# Redesigning a nanobody against YgiN

The target was the quinol monooxygenase YgiN from Cytophagales.

Target sequence: MALSTEQAFSQPKPQLVRMAQIVVDPAQLEAYNAALKEEIDASIRLEPGVLTLYAMSEKDNPTHITILEIYADSAAYKAHIQTPHFLKYKTGTKDMVTSLKLVETVPLIPGMKIKE

Starting nanobody, numbered sequentially: QVQLQESGGGLVQAGGSLTLSCAVSGLILVLDAVGWFRQAPGKEREFVAAIDLKRGRTYYTDSVKGRFTISRDNAKNTVFLQMNSLKPEDTAVYYCAASPQYDGDSPFLEIDVAYWGQGTQVTVSS

A model of the two together, with the target as the first chain:
């Protein structure tokens, strides 16, 4: 039995889900967090393909930051890393970031959304 | 904001050598990595080599290790691919690639490439 047109249209689409794991120079942590907030705020406001940039730090180790990143697709990610606000963040934080790890992930539940 | 221009491609006999160049211009400070990908006729584009611009670490796909060397000249903002002991299997269009987001400890993934050059043909005859 074929799905109805409305059900087919509402089926979840594969998203690009990644994590960035960042270690920040402790002396520059406040400045880094401000730059990250500015970049994330702009990204969410200006880029429909950026679905989530959820930044968090370890509770007892605030220089260790993870960003859960969800993009509509790989094209949205490629566009994101070329935006003026992302590039301003990269240039401005270049000497604040002591370690970066990019983790490719496979979504276990396709189409999962952060509830609002 | 970043532009990449390849040069140095051409026709070479098997066993020969060739040096590719990638001139990098524009907002270079945003970049974490520059590297090379290649695409043979009828095949998917594949990673060849990369250099981490912050630490200078280099990575190579297994099939080119020991034969290819990636290097940079910071004074000229140029990245080089020295290709020695060339094989017919190395025949491809070679693309310079750059990314503002690369962690230096993993393969340089095509998904992370933000900027591509136009490509330069390398042909290795038997």
């Amino acid at each position: 039995m074929a799905l109805s047109t409305e059900q087919a249209f509402s089926q979840p689409k594969p998203q690009l889900v990644r994590m960035a794991q960042i270690v920040v120079d402790p002396a520059q942590l406040e400045a880094y967090n401000a730059a990250l907030k500015e970049e994330i705020d702009a990204s969410i406001r200006l880029e429909p393909g950026v679905l989530t940039l959820y930044a968090m730090s370890e509770k007892d180790n605030p220089t260790h930051i993870t960003i859960l990143e969800i993009y509509a697709d790989s094209a949205a990610y490629k566009a994101h890393i070329q935006t003026p606000h992302f590039l301003k963040y990269k240039t401005g934080t270049k000497d604040m970031v002591t370690s970066l790890k990019l983790v490719e992930t496979v979504p276990l539940i396709p189409g999962m959304k952060i509830k609002e | 904001q970043v532009q990449l221009q390849e040069s140095g491609g051409g026709l070479v006999q098997a066993g020969g050598s060739l040096t590719l160049s990638c001139a990098v211009s524009g907002l270079i400070l945003v970049l974490d990595a520059v590297g090379w990908f290649r695409q043979a006729p009828g095949k998917e584009r594949e990673f060849v080599a990369a250099i981490d611009l912050k630490r200078g670490r280099t990575y190579y796909t297994d099939s080119v290790k020991g034969r290819f060397t990636i290097s940079r000249d910071n004074a000229k903002n140029t990245v080089f691919l020295q290709m020695n002991s060339l094989k017919p299997e190395d025949t491809a269009v070679y693309y310079c690639a750059a990314s503002p987001q690369y962690d230096g400890d993993s393969p340089f993934l095509e998904i992370d490439v933000a900027y591509w050059g136009q490509g330069t043909q390398v042909t290795v005859s038997s």

Every structure and binding outcome here was computed, and nothing was measured.

## CDR3 and the target's helices

Making A114H and Y115H in CDR3 of the starting design, the first template, lowered predicted binding. A114 had rested against target I81 and Q82, hydrogen bonding to Q82 through its backbone. H114 touched target Q82 and L87 but lost I81 and the bond, while H115 gave up the tyrosine's contact with Q82. Either loss may have mattered.

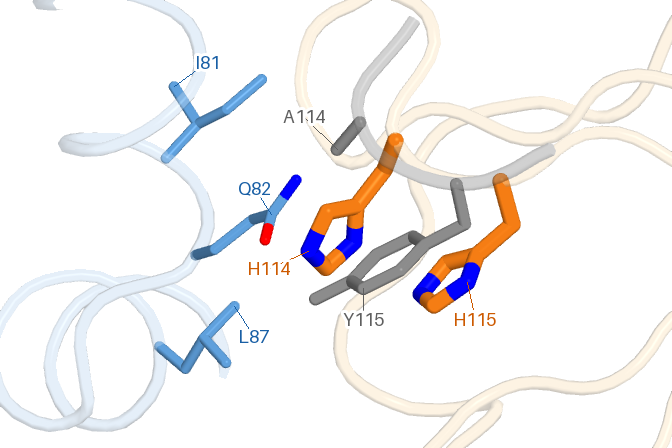
A114H and Y115H beside target I81, Q82 and L87, with old side chains gray, new ones orange and target residues blue. Only one of the repeated predictions is pictured each time, with dashes for its possible hydrogen bonds; the description keeps to bonds found in a majority of the models.

Following Q101K, I111E and A114R in CDR3, the target was predicted to be bound far worse than by the template. No reliable pose emerged. Q101 had lain against target F86 and L102, I111 against L16 and S74, and A114 against I81. Placing charges on these largely nonpolar surfaces was plausibly costly.

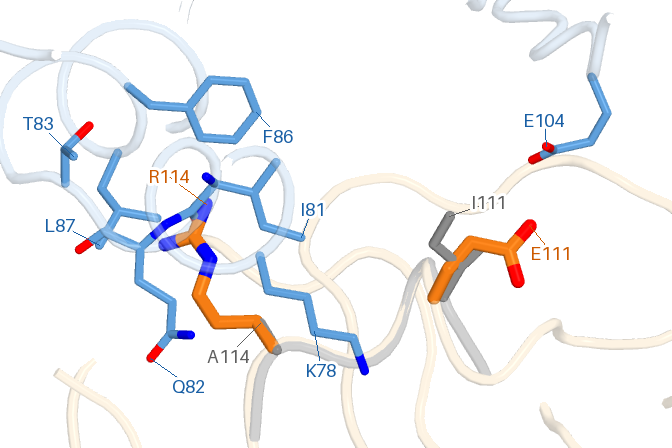
I111E and A114R laid onto the template's pose, near target K78, I81, Q82, F86 and E104.

Modelled binding by the variant with V30I in CDR1 and Q101F trailed that of the template. I30 reached beyond target L87 to K90 and T91. F101 spread across target Y77, I81, F86, L100 and L102, but lacked the glutamine's hydrogen bond to K90. Binder P100 also slipped off target I81 and L87, suggesting that the added bulk displaced neighboring contacts.

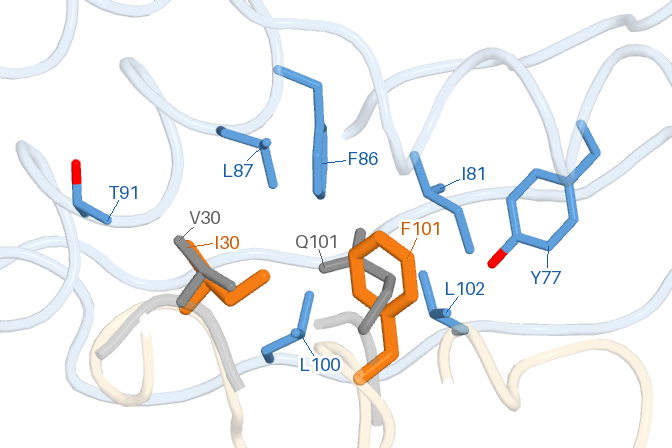
Q101F and V30I among target Y77, I81, F86, L87, T91 and L102.

Q101V with D105S, both in CDR3, produced tighter predicted binding, and this variant became the template. Valine also gave up the bond to target K90, but kept F86 and L102 and added I81. Binder D112 gained a hydrogen bond to target Y77, while position 105 had no stable contact before or after. A compact hydrophobic residue probably suited this patch, though the two changes were not tested separately.

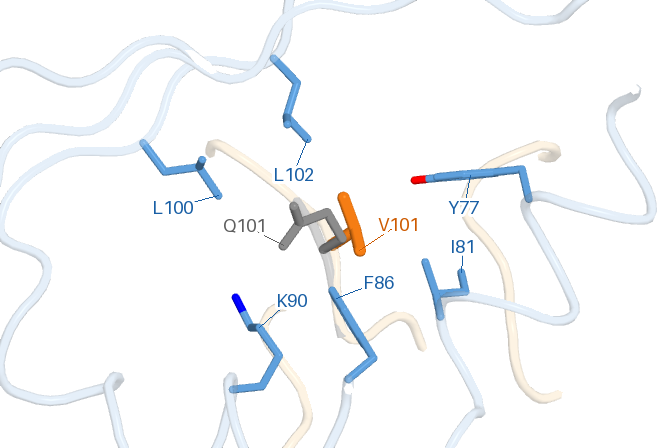
Q101V beside target I81, F86, K90 and L102.

When D112W, A114V and Y115K were made in CDR3, predicted binding fell sharply. W112 still touched target Y77 and reached L102 and E104, but forfeited the aspartate's salt bridge to R18 and hydrogen bond to Y77. V114 kept target I81 and Q82, whereas K115 let go of Q82. Binder P100 lost its backbone bond to target K90. The missing salt bridge was one likely cost.

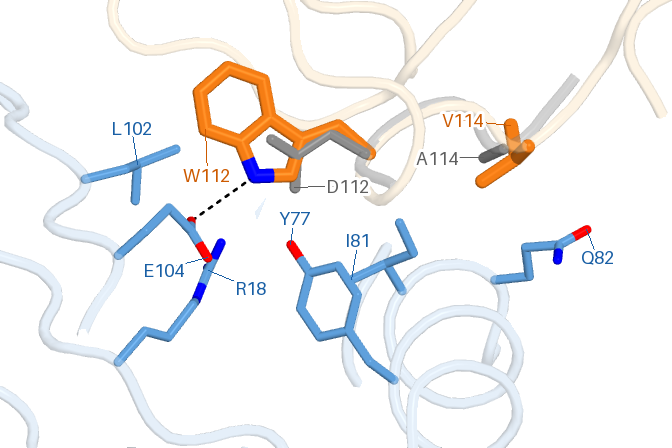
D112W and A114V near target R18, Y77, I81, Q82 and E104.

## CDR1 and the target's strands

After L31N in CDR1 and D103E and D112A in CDR3, the target was expected to be bound far worse than by the template, and no dependable pose was found. L31 had made a backbone hydrogen bond to target K94. D103 had lain along target strand residues L100 to L102, bonding to the L102 backbone. Glutamate may have been too long there, and alanine at 112 could not pair with target R18.

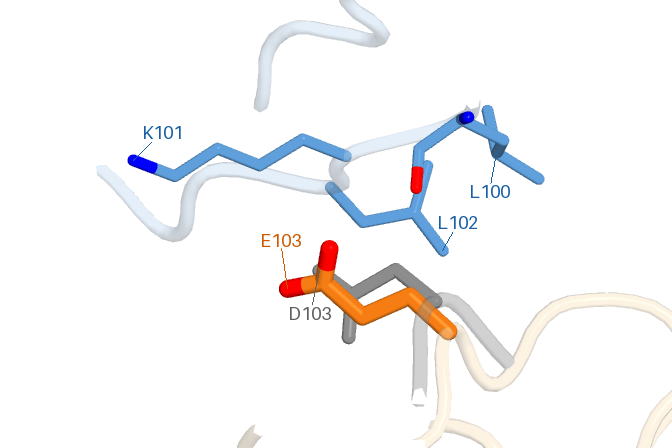
D103E beside target L100, K101 and L102.

Predicted binding by the variant with L29T in CDR1 and Y115M fell short of the template's. The backbone of L29 had hydrogen bonded to target K94, but T29 only grazed T91 and K94. M115 did not hold target Q82, and binder A114 lost target I81. Weakening at either site could have been responsible.

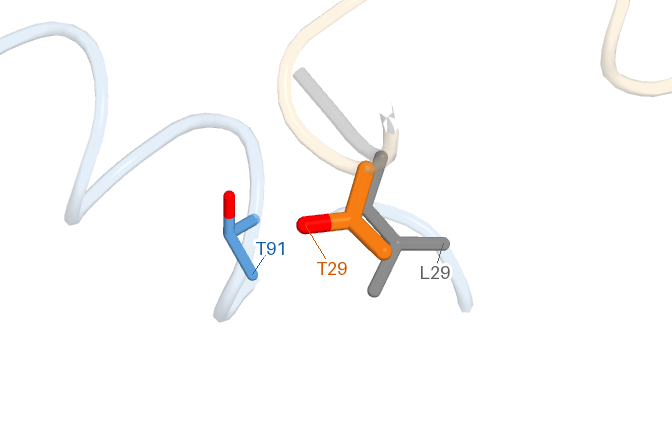
L29T beside target T91.

L29A and V30A, with P107E in CDR3, yielded stronger computed binding and were carried forward as the template. A29 kept the backbone bond to target K94, and A30 still touched L87. Position 107 had no lasting contact as either residue. Binder L27 now reached target L87, and the backbone of binder V113 bonded to target K78. Smaller side chains may have let CDR1 settle against the helix.

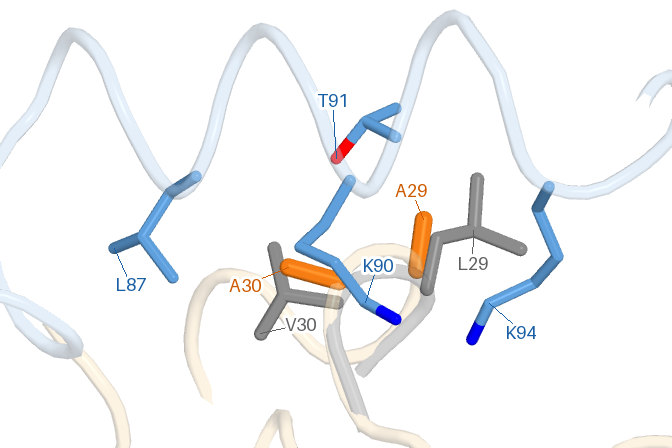
V30A and L29A near target L87, K90, T91 and K94.

With A29S and A30S in CDR1, predicted binding went down. The serines preserved both the backbone bond to target K94 and the contact with L87, so the contacts did not explain the decline. One possibility was that hydroxyl groups gave up water without finding new partners.

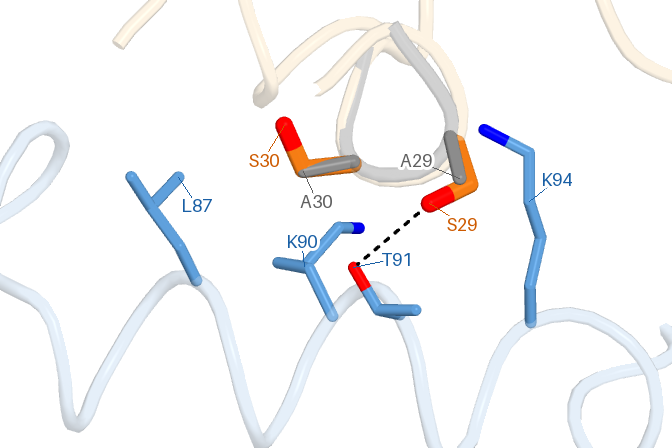
A30S and A29S near target L87, K90, T91 and K94.

## The central patch and its edges

Following V101Y and Y102L in CDR3, the target was modelled as bound less well than by the template. Y101 kept target F86 and L102 but exchanged I81 for L100. Binder Y102 had only brushed the target, and its replacement made no stable contact. Binder A30 and P100 both lost target L87. As with phenylalanine, a ring at 101 seemed to disturb nearby packing.

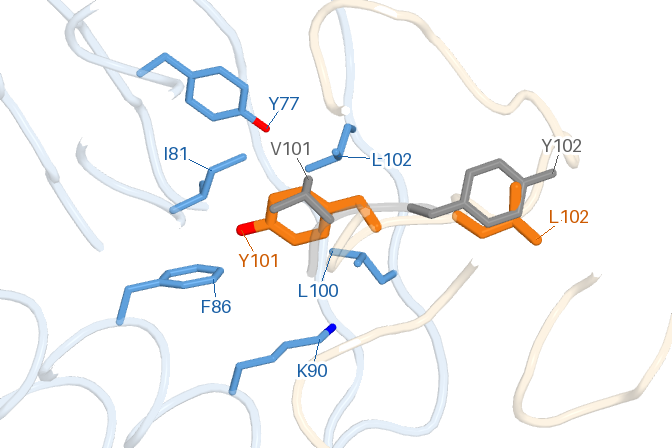
V101Y and Y102L among target I81, F86, L100 and L102.

Computed binding by the variant with A29W in CDR1 and S105E and Y115T in CDR3 lagged behind the template's. W29 kept the backbone bond to target K94, leaned on T91 and K94, and bonded to the T91 backbone. Position 105 still had no stable contact, and T115 lost target Q82. The backbones of binder E110 and V113 lost their bonds to target K78, perhaps outweighing the gains in CDR1.

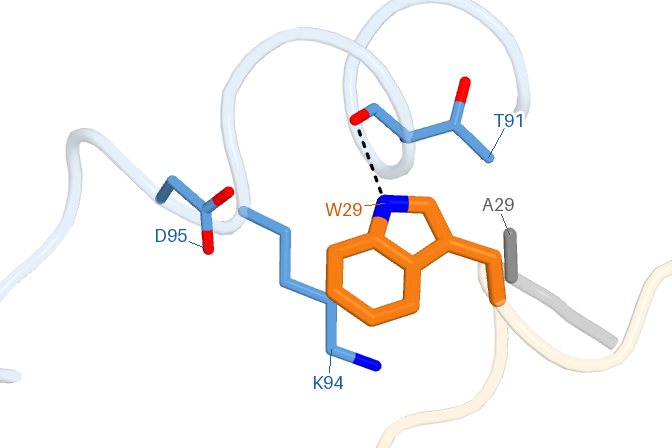
A29W beside target T91, K94 and D95.

A30S in CDR1, with P100L and L109S in CDR3, produced much weaker predicted binding. S30 only skimmed target L87, and S109 lost the leucine's contact with E104. Leucine at 100 retained the proline's contacts, but binder V101 came off target I81. Binder D112 stopped packing on target Y77 and approached the like-charged E104. Without proline's rigid ring, the loop may have shifted.

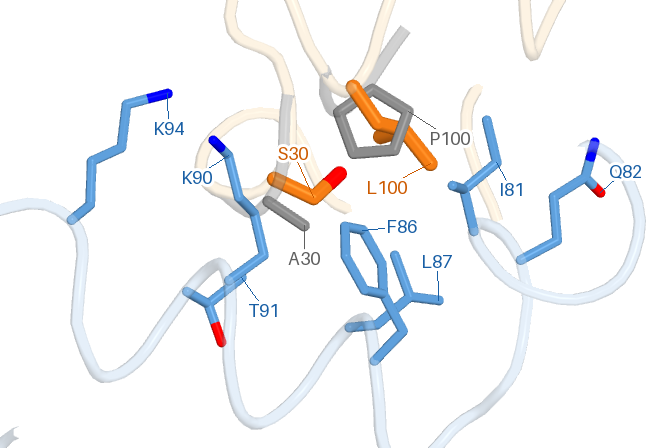
P100L and A30S near target I81, F86, L87, K90 and T91.

When F108L and I111L were made in CDR3, predicted binding went up, and this variant became the template. L111 kept the isoleucine's contacts with target L16 and S74 and its backbone bond to K78, and added Y77. Position 108 had no stable contact either way. Leucine's different branching may have fitted better at 111, although F108L could also have contributed.

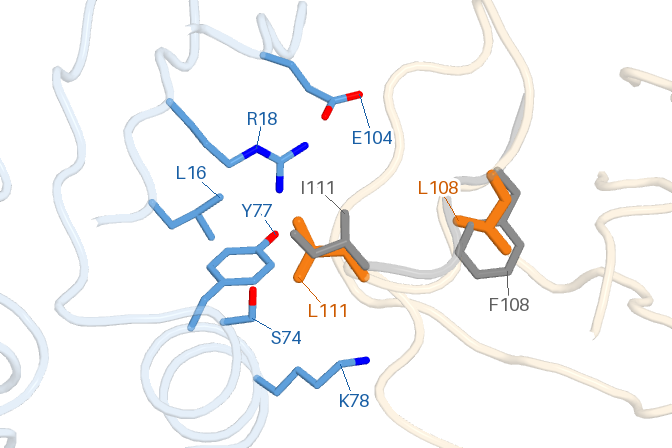
I111L and F108L near target L16, S74, Y77 and K78.

After D32G in CDR1 and D103G and D112P in CDR3, the target was predicted to be bound far worse than by the template, with no trustworthy pose. D32 and D112 had formed salt bridges with target K90 and R18, respectively, and D103 had bonded to the target L102 backbone. Glycine and proline offered no equivalent polar side chains and could also have reshaped the loops.

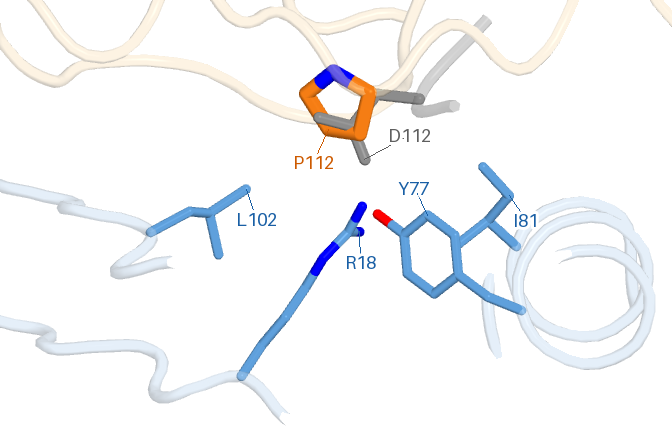
D112P near target R18, Y77, I81 and L102.

Modelled binding by the variant with L27N in CDR1 and P100I fell far below the template's. L27 had rested on target L87, whereas the polar N27 merely grazed T91. I100 kept target F86 and L87 but lost I81 and the backbone bond to K90. Binder E110 and L111 also lost their backbone bonds to target K78, again suggesting that proline had helped position CDR3.

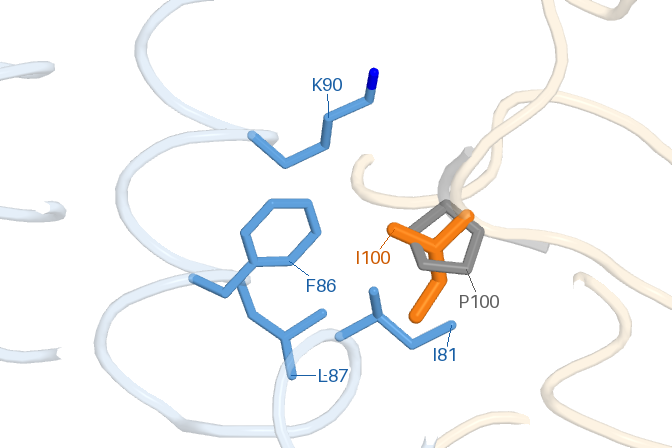
P100I beside target I81, F86, L87 and K90.

## What the predictions favor

The best design carried L29A, V30A, Q101V, D105S, P107E, F108L and I111L. It had a confidently modelled interface and was predicted to bind far better than the starting nanobody.

Its sequence: QVQLQESGGGLVQAGGSLTLSCAVSGLIAALDAVGWFRQAPGKEREFVAAIDLKRGRTYYTDSVKGRFTISRDNAKNTVFLQMNSLKPEDTAVYYCAASPVYDGSSELLELDVAYWGQGTQVTVSS

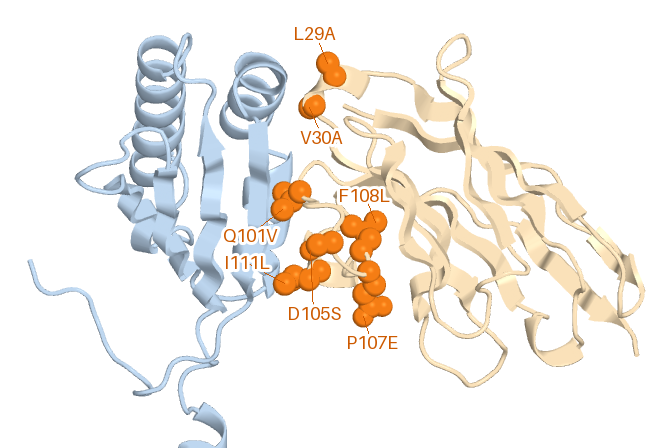
The final complex, with the target pale blue, the binder pale orange and changed side chains as orange spheres.

Because changes came in groups, each preference is an inference. The predictions favored compact nonpolar binder residues over target I81, F86, L87 and L102: proline at 100, valine at 101, and alanine at 30 and 114, with leucine at 27 alongside. They also favored leucine at 111 against target L16, S74 and Y77, and alanine at 29, whose backbone bonded to target K94.

Around this core, they favored keeping binder D32 for target K90, D112 for target R18 and Y77, and D103 along the target strand, together with backbone bonds to target K78. They argued against aromatic rings at binder position 101, serines at 29 and 30, new charges on the nonpolar surfaces, and replacing P100, Y115 or those aspartates.